An antibody Fv against an acyl carrier protein

The starting design was an antibody Fv modelled against a helix and the adjoining loop of an acyl carrier protein from Azospirillum.

Target sequence: MSRKEMVLGTVVCAIRAYLGNDSASLTGDTRLEEAFGIDSTEMVCIVVDLEKELGISLKGMKFSILQTPDDLVAAILDRMPTAVA

Starting design: VH: QVQLVQSGAEVKKPGSSVKVSCKAFGGTFSKYSISWVRQAPGQGLEWMGRIIPKYGKTNYAQKFQGRVTLIADKSTNTAYMELSSLRSEDTAVYYCAGINLYTVGDILGIWGQGTMVTVSS VL: DIQMTQSPSSLSASVGDRVTITCRASQGIRRELAWYQQKPEKAPKSLIYAASNLQSGVPSRFSGSGSGTDFTLTISSLQPEDFATYYCQQSYNIPYTFGGGTKVEIK

This is the structural model for those sequences.
């Protein structure tokens, strides 16, 4: 499993936990506001949970550009340590 | 592929408790939501509750609130369902079922083989 | 709680028949509905998730449709191994309630 695939799985897990829906249908390109009504305030809640789990900081991110799980994955990968196996 | 294997059949007296185990093989259940579903003889499926081991989160159907306890032991990769104050109407097959919360796209639900619990005096 | 109403409760059909089973939710559940097949003395088997998506390994003769409150499972050409009881389940709100089941019997 690639690092990108692992991070995507972690992102969808966090979104399901936020929604309280174990079976929420999510792919990398799901537009979260359109599909689930997740606005930028709610996105902050999800981002905070991801920072805590992954031990990273997404400080300074423009939440208006984070529309899909793939957007979150890209942001996370940009901030992750490269030495992680 | 993860498999769920449940403990064996039990015969219990009214007023006692039962604890059914559900062990995951071929992977860790820490990525899963584990639900418990029962089926009385000749009847349909009834959702009892679920546990998310990763977050230590449990939710119960109101009907079972106060009588059911769901437990996850990450060290043994085993989930448990404990049902107290047993009555004859609790006679049923009890299933554990898992959903991998990390799944992208194709959601695969996995089921244990079921555990018959018979409550009789 | 969201009540799930399945119909019919049972049906008799022959091999090769087209079989249609319906499930109605007491409130909108978007597409958060799954279908299961259960044979006697066996655990349920997942068939359909998110109303219309086939689980891996499920034959293409099974299909699901619907959104909101009204959902349908269709078996386009019934096979001998399809004689079973079918259940819908909503995953929109806890408790994740099941329909009452539809028993498909050989005619």
């Amino acid at each position: 499993m690639s690092r990108k695939e692992m991070v995507l799985g972690t992102v969808v897990c966090a979104i399901r936990a936020y929604l309280g829906n174990d079976s929420a249908s999510l792919t990398g390109d799901t537009r979260l506001e359109e599909a689930f009504g997740i606005d930028s305030t709610e996105m902050v809640c999800i981002v905070v949970d991801l920072e805590k789990e992954l031990g990273i900081s997404l400080k300074g991110m423009k939440f208006s550009i984070l529309q899909t799980p793939d957007d979150l994955v890209a942001a996370i990968l940009d901030r992750m340590p490269t030495a992680v196996a | 592929q993860v498999q769920l294997v449940q403990s064996g059949a039990e015969v219990k007296k009214p007023g006692s408790s039962v604890k059914v185990s559900c062990k995951a093989f071929g992977g860790t259940f820490s990525k899963y939501s584990i639900s418990w579903v029962r089926q009385a003889p000749g009847q349909g499926l009834e959702w009892m509750g679920r546990i998310i081991p990763k977050y230590g989160k449990t939710n119960y159907a109101q009907k079972f609130q106060g009588r059911v306890t769901l437990i996850a032991d990450k060290s043994t990769n085993t989930a448990y369902m404990e049902l107290s104050s047993l009555r004859s109407e609790d006679t049923a097959v009890y299933y554990c079922a898992g959903i991998n919360l990390y799944t992208v796209g194709d959601i695969l639900g996995i089921w244990g083989q079921g555990t018959m619990v018979t409550v009789s005096s | 709680d969201i009540q799930m109403t399945q119909s019919p409760s049972s049906l008799s059909a022959s091999v090769g028949d087209r079989v249609t089973i319906t499930c109605r939710a007491s409130q909108g559940i978007r597409r958060e509905l799954a279908w299961y097949q259960q044979k006697p003395e066996k655990a349920p088997k997942s068939l359909i998730y998110a109303a219309s998506n086939l689980q891996s390994g499920v034959p293409s003769r099974f299909s699901g449709s619907g959104s909101g409150t009204d959902f349908t499972l269709t078996i386009s050409s019934l096979q001998p191994e399809d004689f079973a009881t079918y259940y819908c389940q909503q995953s929109y709100n806890i408790p994740y309630t099941f329909g009452g089941g539809t028993k498909v019997e050989i005619k």

Heavy and light chain residues carry the prefixes H: and L:, and unprefixed residues are the target's. Numbering runs sequentially along each chain, not by an antibody scheme. All structures and outcomes here were computed, so every statement about binding is a prediction rather than a measurement.

CDR-H3 lay along the helix, with H:L101, H:Y102 and H:V104 covering the stretch from L8 to R16. In the loop, D22 formed a hydrogen bond with H:S33 and a salt bridge with H:R50. From CDR-H2, H:K54 paired with E53 and H:Y55 rested on A17, while the light chain met the loop at G20 and S25.

The first variant combined H:L101I and H:Y102E. The leucine had lain against C13, R16 and D22, with a backbone hydrogen bond to R16, and the tyrosine had covered G9, T10 and C13. By the model, this variant was less likely to bind. It had no reliable pose, so its contacts were unknown, but a charged glutamate may have suited that uncharged helical patch poorly.

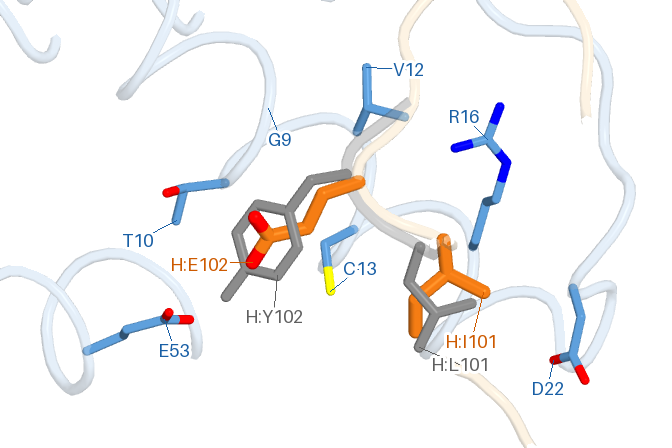
H:L101I and H:Y102E near G9, T10, C13, R16 and D22, with old side chains gray, new ones orange and target residues blue. Each close-up shows one of several predicted models, with close polar atoms joined by dashes; a bond that most other predictions lack is treated as absent in the text.

H:I107L changed a CDR-H3 residue that only grazed R16 and A24. Predicted binding became less likely, and the model could not place the variant with confidence. The contacts did not explain why so conservative a change mattered.

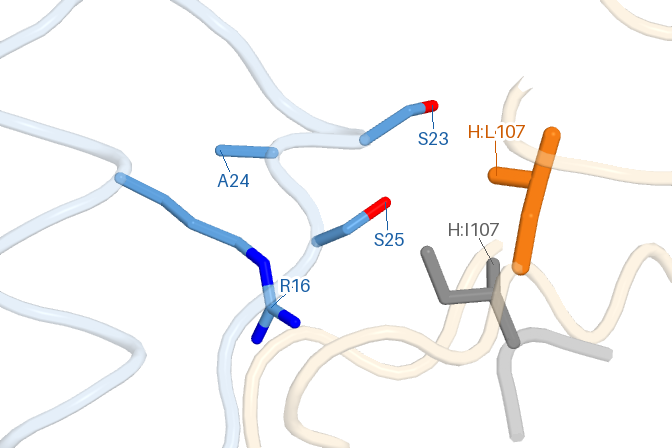
H:I107L laid onto the earlier design's pose, near R16, S23, A24 and S25.

H:Y55D and H:Y102L replaced the tyrosines resting on A17 and on G9, T10 and C13. The model rated this pair far less likely to bind and found no dependable pose. Small residues such as glycine and alanine leave shallow surfaces that a flat ring covers well, so either loss could have been costly.

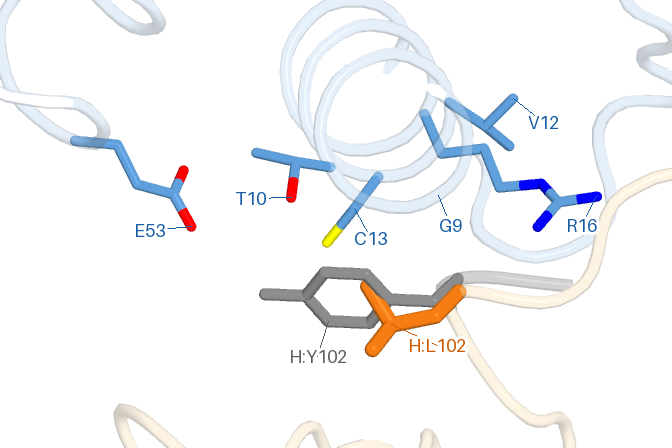
H:Y102L beside G9, T10, C13 and R16.

Next came H:S33Y, at the CDR-H1 serine hydrogen bonded to D22. On its own, it made binding far less likely in the model. No pose was settled, but a bulky ring probably could not fit where the small hydroxyl had met the aspartate.

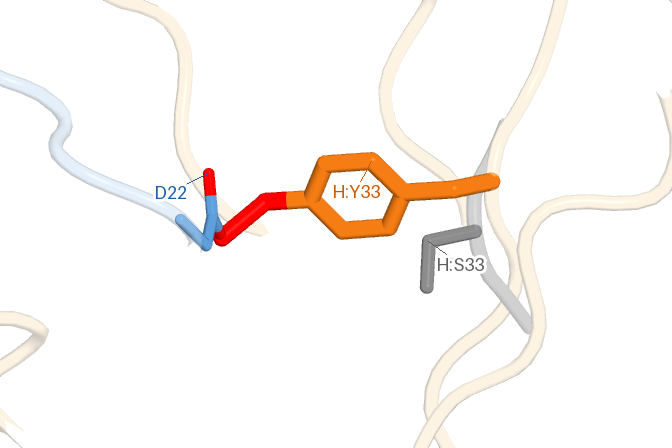
H:S33Y beside D22.

H:L101F and H:I107N altered the leucine against C13, R16 and D22 and the isoleucine brushing R16 and A24. The result was less likely to bind, by the model. With the placement uncertain, the cost could not be divided between added bulk at one site and added polarity at the other.

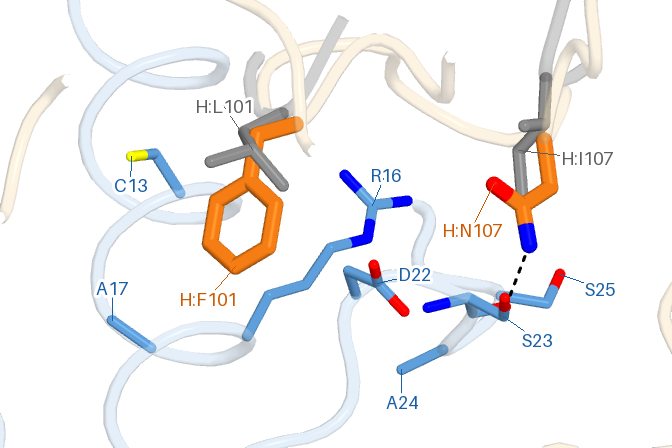
H:L101F and H:I107N near C13, R16, A17, D22 and S23.

H:N100S shortened an asparagine that had only slight contact with R16. The predicted chance of binding fell sharply, and no trustworthy pose emerged. So faint a contact did not explain this; the asparagine may instead have helped hold CDR-H3 in shape.

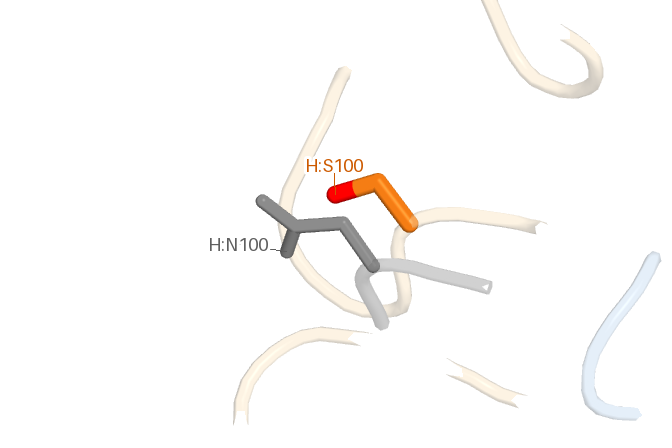
H:N100S, with no target residue close enough to be drawn.

H:L101A trimmed the leucine on C13, R16 and D22, while L:S91G removed a side chain that skimmed N21. Together they left the design far less likely to bind, according to the model, and without a clear pose. Lost nonpolar surface and a looser CDR-L3 were both plausible causes.

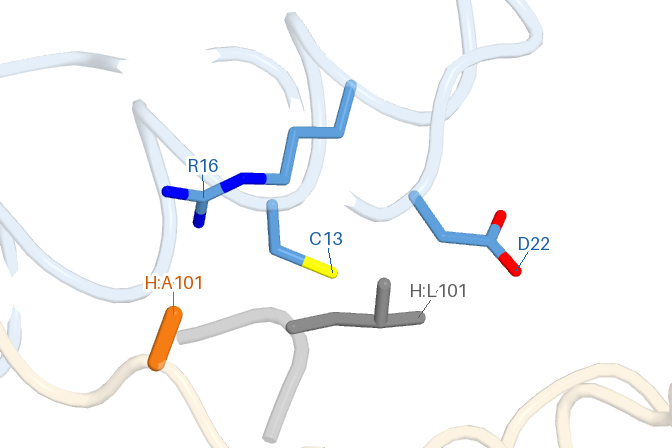
H:L101A laid onto the earlier design's pose, near C13, R16 and D22.

Another variant paired H:L101I, at that same leucine, with L:E32Y, at a glutamate lightly touching S23, A24, S25 and F36. Binding was predicted to be much less likely. The pose was unresolved, though branching close to the CDR-H3 backbone or a large ring beside the target loop might have disturbed the fit.

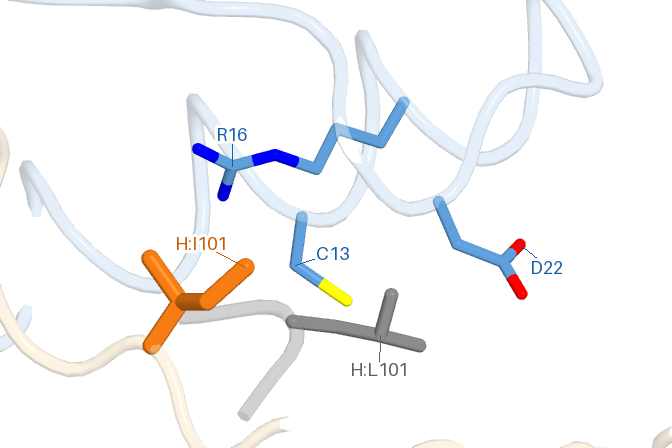
H:L101I laid onto the earlier design's pose, near C13, R16 and D22.

H:K54R and L:Y96R replaced the lysine paired with E53 and the tyrosine hydrogen bonded to the G20 backbone. The model judged this variant about as likely to bind as the starting design, which was retained. H:R54 kept the salt bridge and leaned against E53, while L:R96 kept the bond to G20 and added a salt bridge to D22. That extra pairing may have offered little because H:R50 already served D22.

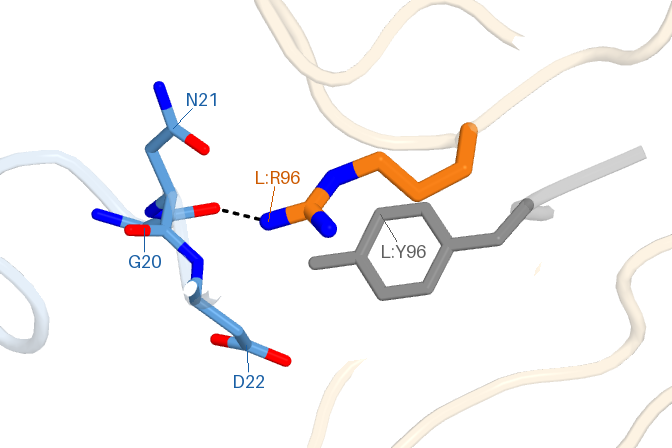
L:Y96R beside G20, N21 and D22.

H:I107L, at the isoleucine grazing R16 and A24, was then tried with L:N93R, at an asparagine with no steady target contact. This variant was more likely to bind, by the model, and became the best design so far. H:L107 settled against S23, and L:E32 gained a hydrogen bond to the S25 backbone. Since H:I107L alone had fared worse, L:N93R made the difference in this pairing. The arginine had no steady contact either, so its effect was presumably indirect.

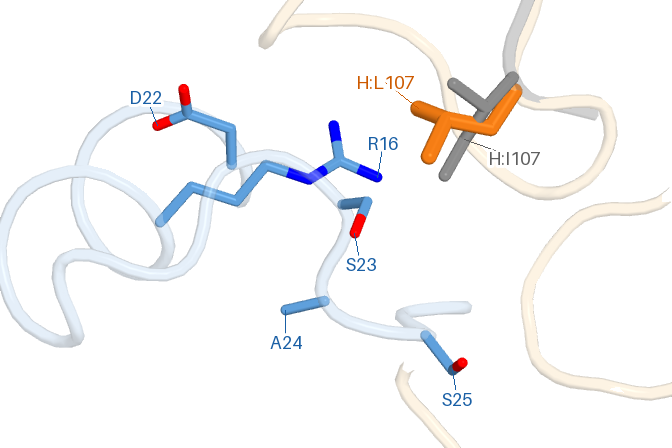
H:I107L near R16, D22, S23, A24 and S25.

On that background, L:Y96N replaced the tyrosine bonded to the G20 backbone. The model found binding more likely, and the mutation was carried forward. The asparagine made no lasting target contact, but H:L101 gained a backbone-to-backbone hydrogen bond with C13, and L:E32 traded its hydrogen bonding with S25 for N21. A smaller side chain may have let the target loop settle differently, and the bond to G20 appeared dispensable.

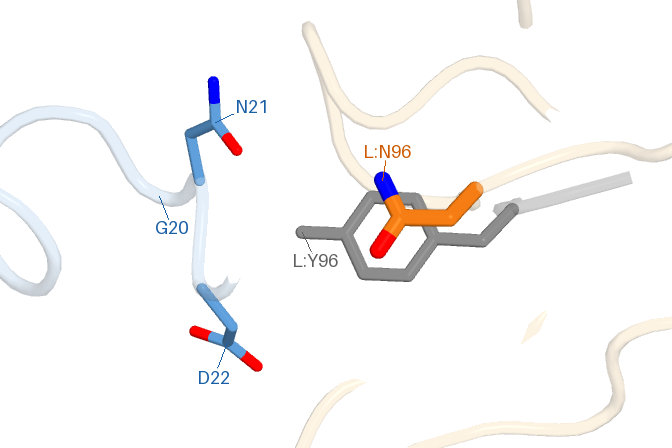
L:Y96N beside G20, N21 and D22.

H:L101I and H:Y102E were then applied to the best design so far, where the leucine contacted C13, R16 and D22 and the tyrosine covered G9, T10 and C13. The variant was far less likely to bind in the model. It adopted a different pose, with H:I101 against C45 and H:E102 in a salt bridge with K52. The move suggested that the pair no longer suited the original helical patch.

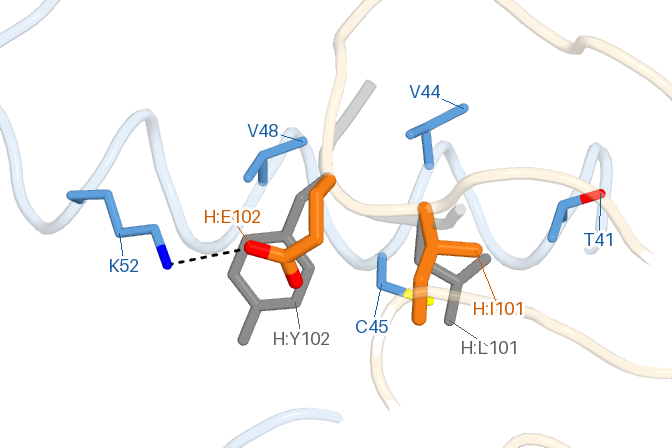
H:L101I and H:Y102E near V44, C45, V48 and K52, with the old binder laid onto the new pose.

H:T103Q changed a residue whose backbone bonded to R16, and L:I94T changed one in marginal contact with G20. Binding became more likely, by the model, and both mutations joined the best design so far. H:Q103 kept the backbone bond, and L:T94 had no steady contact. H:L101 lost its bond to C13 and its packing against C13 and R16. These contacts did not explain the gain, and neither mutation could be credited alone.

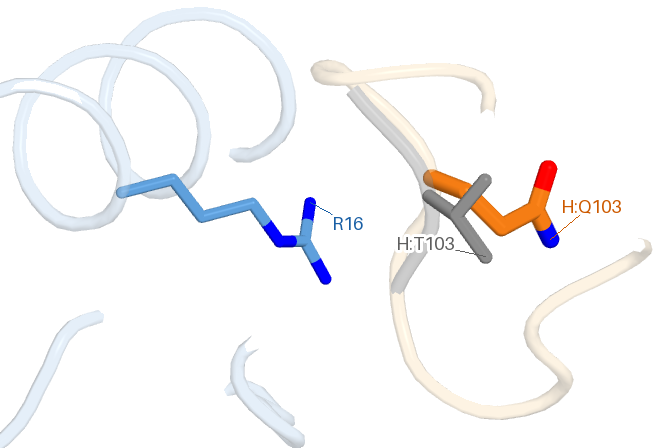
H:T103Q beside R16.

H:I99E and H:Y102V replaced an isoleucine at the fringe of D22 and S23 and the tyrosine over G9, T10 and C13. The model considered the variant far less likely to bind and could not position it reliably. Glutamate may have been repelled by D22, and valine may have been too small to cover the helix.

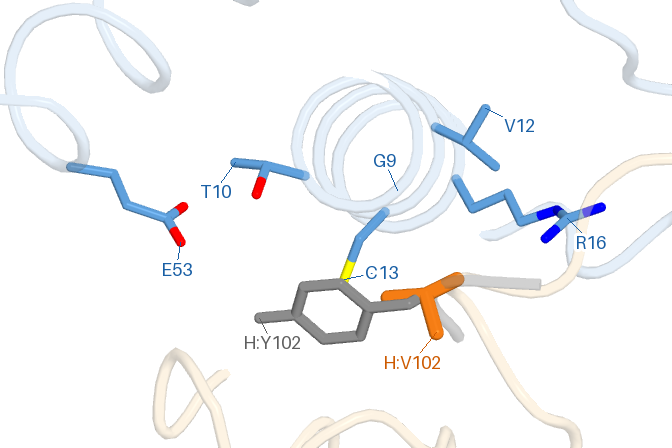
H:Y102V near G9, T10, C13 and R16.

H:L101F was tested alone, at a leucine that now lay against D22 and kept its backbone bond to R16. The predicted likelihood of binding dropped steeply. Yet the phenylalanine contacted C13, R16, A17 and D22, with backbone bonds to C13 and R16, and L:R30 gained a bond to the A35 backbone. Meanwhile H:S33 lost its packing against D22, and H:V104 against T27. The larger ring may have gained its contacts by nudging its neighbors out of register.

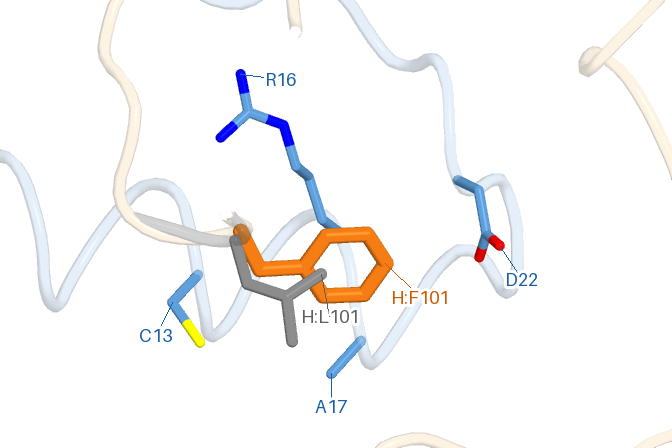
H:L101F against C13, R16, A17 and D22.

H:R50Y removed the arginine paired with D22, and H:L101R replaced the leucine next to D22 and R16. By the model, binding was far less likely, with no credible pose. Losing the salt bridge and putting a positive charge near R16 could each have contributed.

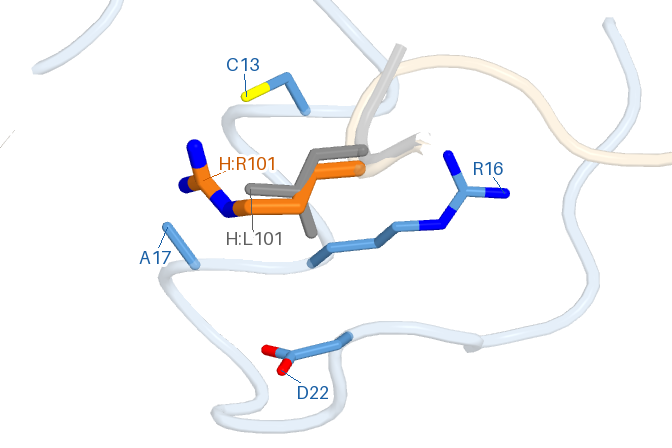
H:L101R laid onto the earlier design's pose, near C13, R16, A17 and D22.

H:N100S, at the asparagine just reaching R16, was combined with L:E32L, at the glutamate hydrogen bonded to N21. This variant was predicted to be much less likely to bind, and its placement was uncertain. Leucine could not make the side-chain bond to N21, but H:N100S had already been costly alone and might have accounted for the drop.

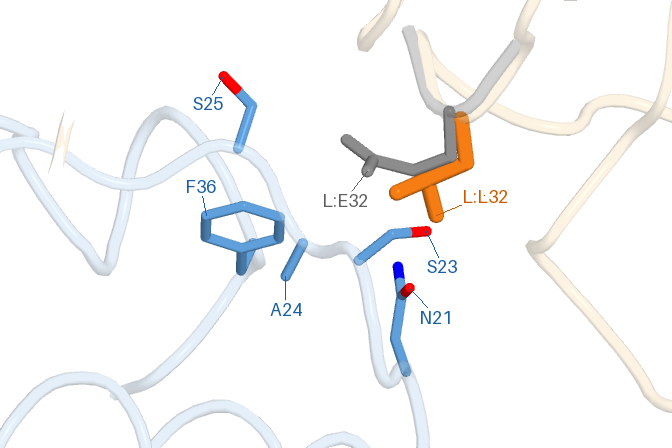
L:E32L laid onto the earlier design's pose, near N21, S23, S25 and F36.

H:S33D and H:Y55Q changed the serine bonded to D22 and the tyrosine now resting on C13 and A17. The model put the chance of binding far lower and gave no firm pose. An aspartate beside D22 would probably have been repelled, and glutamine lacked the ring that had covered the helix.

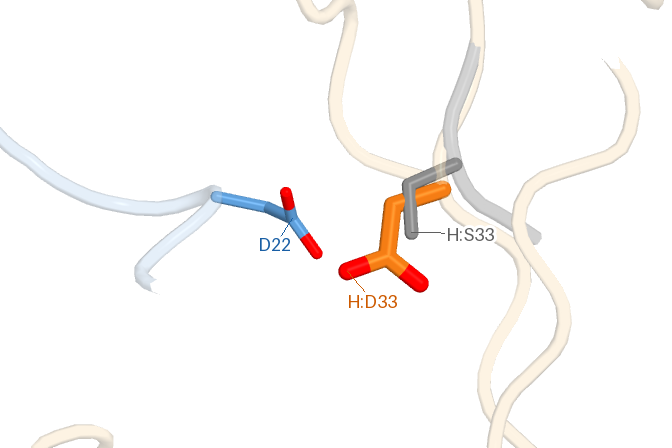
H:S33D beside D22.

The best design overall carried H:T103Q, H:I107L, L:N93R, L:I94T and L:Y96N. By the model, it was far more likely to bind than the starting design, and its interface was confidently predicted.

Final design: VH: QVQLVQSGAEVKKPGSSVKVSCKAFGGTFSKYSISWVRQAPGQGLEWMGRIIPKYGKTNYAQKFQGRVTLIADKSTNTAYMELSSLRSEDTAVYYCAGINLYQVGDLLGIWGQGTMVTVSS VL: DIQMTQSPSSLSASVGDRVTITCRASQGIRRELAWYQQKPEKAPKSLIYAASNLQSGVPSRFSGSGSGTDFTLTISSLQPEDFATYYCQQSYRTPNTFGGGTKVEIK

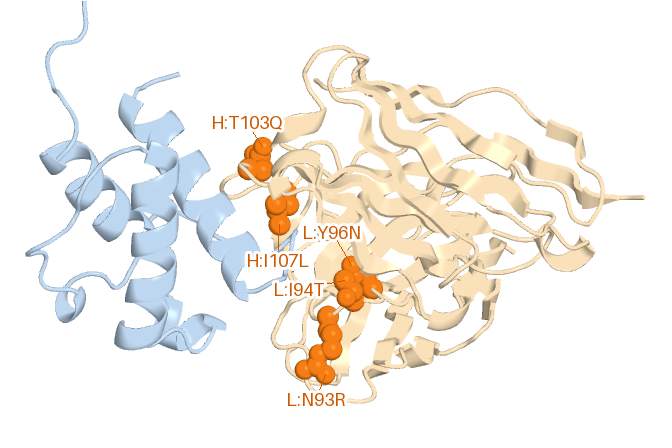
The whole final complex, with the target pale blue, the binder pale orange and side chains that differ from the start as orange spheres.

For this target, the predictions favored a small hydrogen bond donor at H:33 and a positive side chain at H:50, both directed at D22, with another positive residue at H:54 for E53. Along the helix they favored aromatic rings at H:55 and H:102 and a compact nonpolar residue at H:104, though the tyrosines were only changed alongside other mutations and H:V104 was never varied. Leucine at H:101 and asparagine at H:100 were best left alone. Backbone bonds from H:L101 and H:Q103 to R16, and from H:G105 to L26, tied CDR-H3 to the target, while H:L107 met S23, L:E32 bonded to N21 and L:R30 rested on F36.

The predictions disfavored bulk at H:33 and H:101 and, less conclusively, negative charge near D22 or over the helical patch. Every improving variant included a change in CDR-L3 that left no steady target contact there. The model therefore favored keeping the heavy chain's main contacts and adjusting their surroundings, rather than simply adding contacts.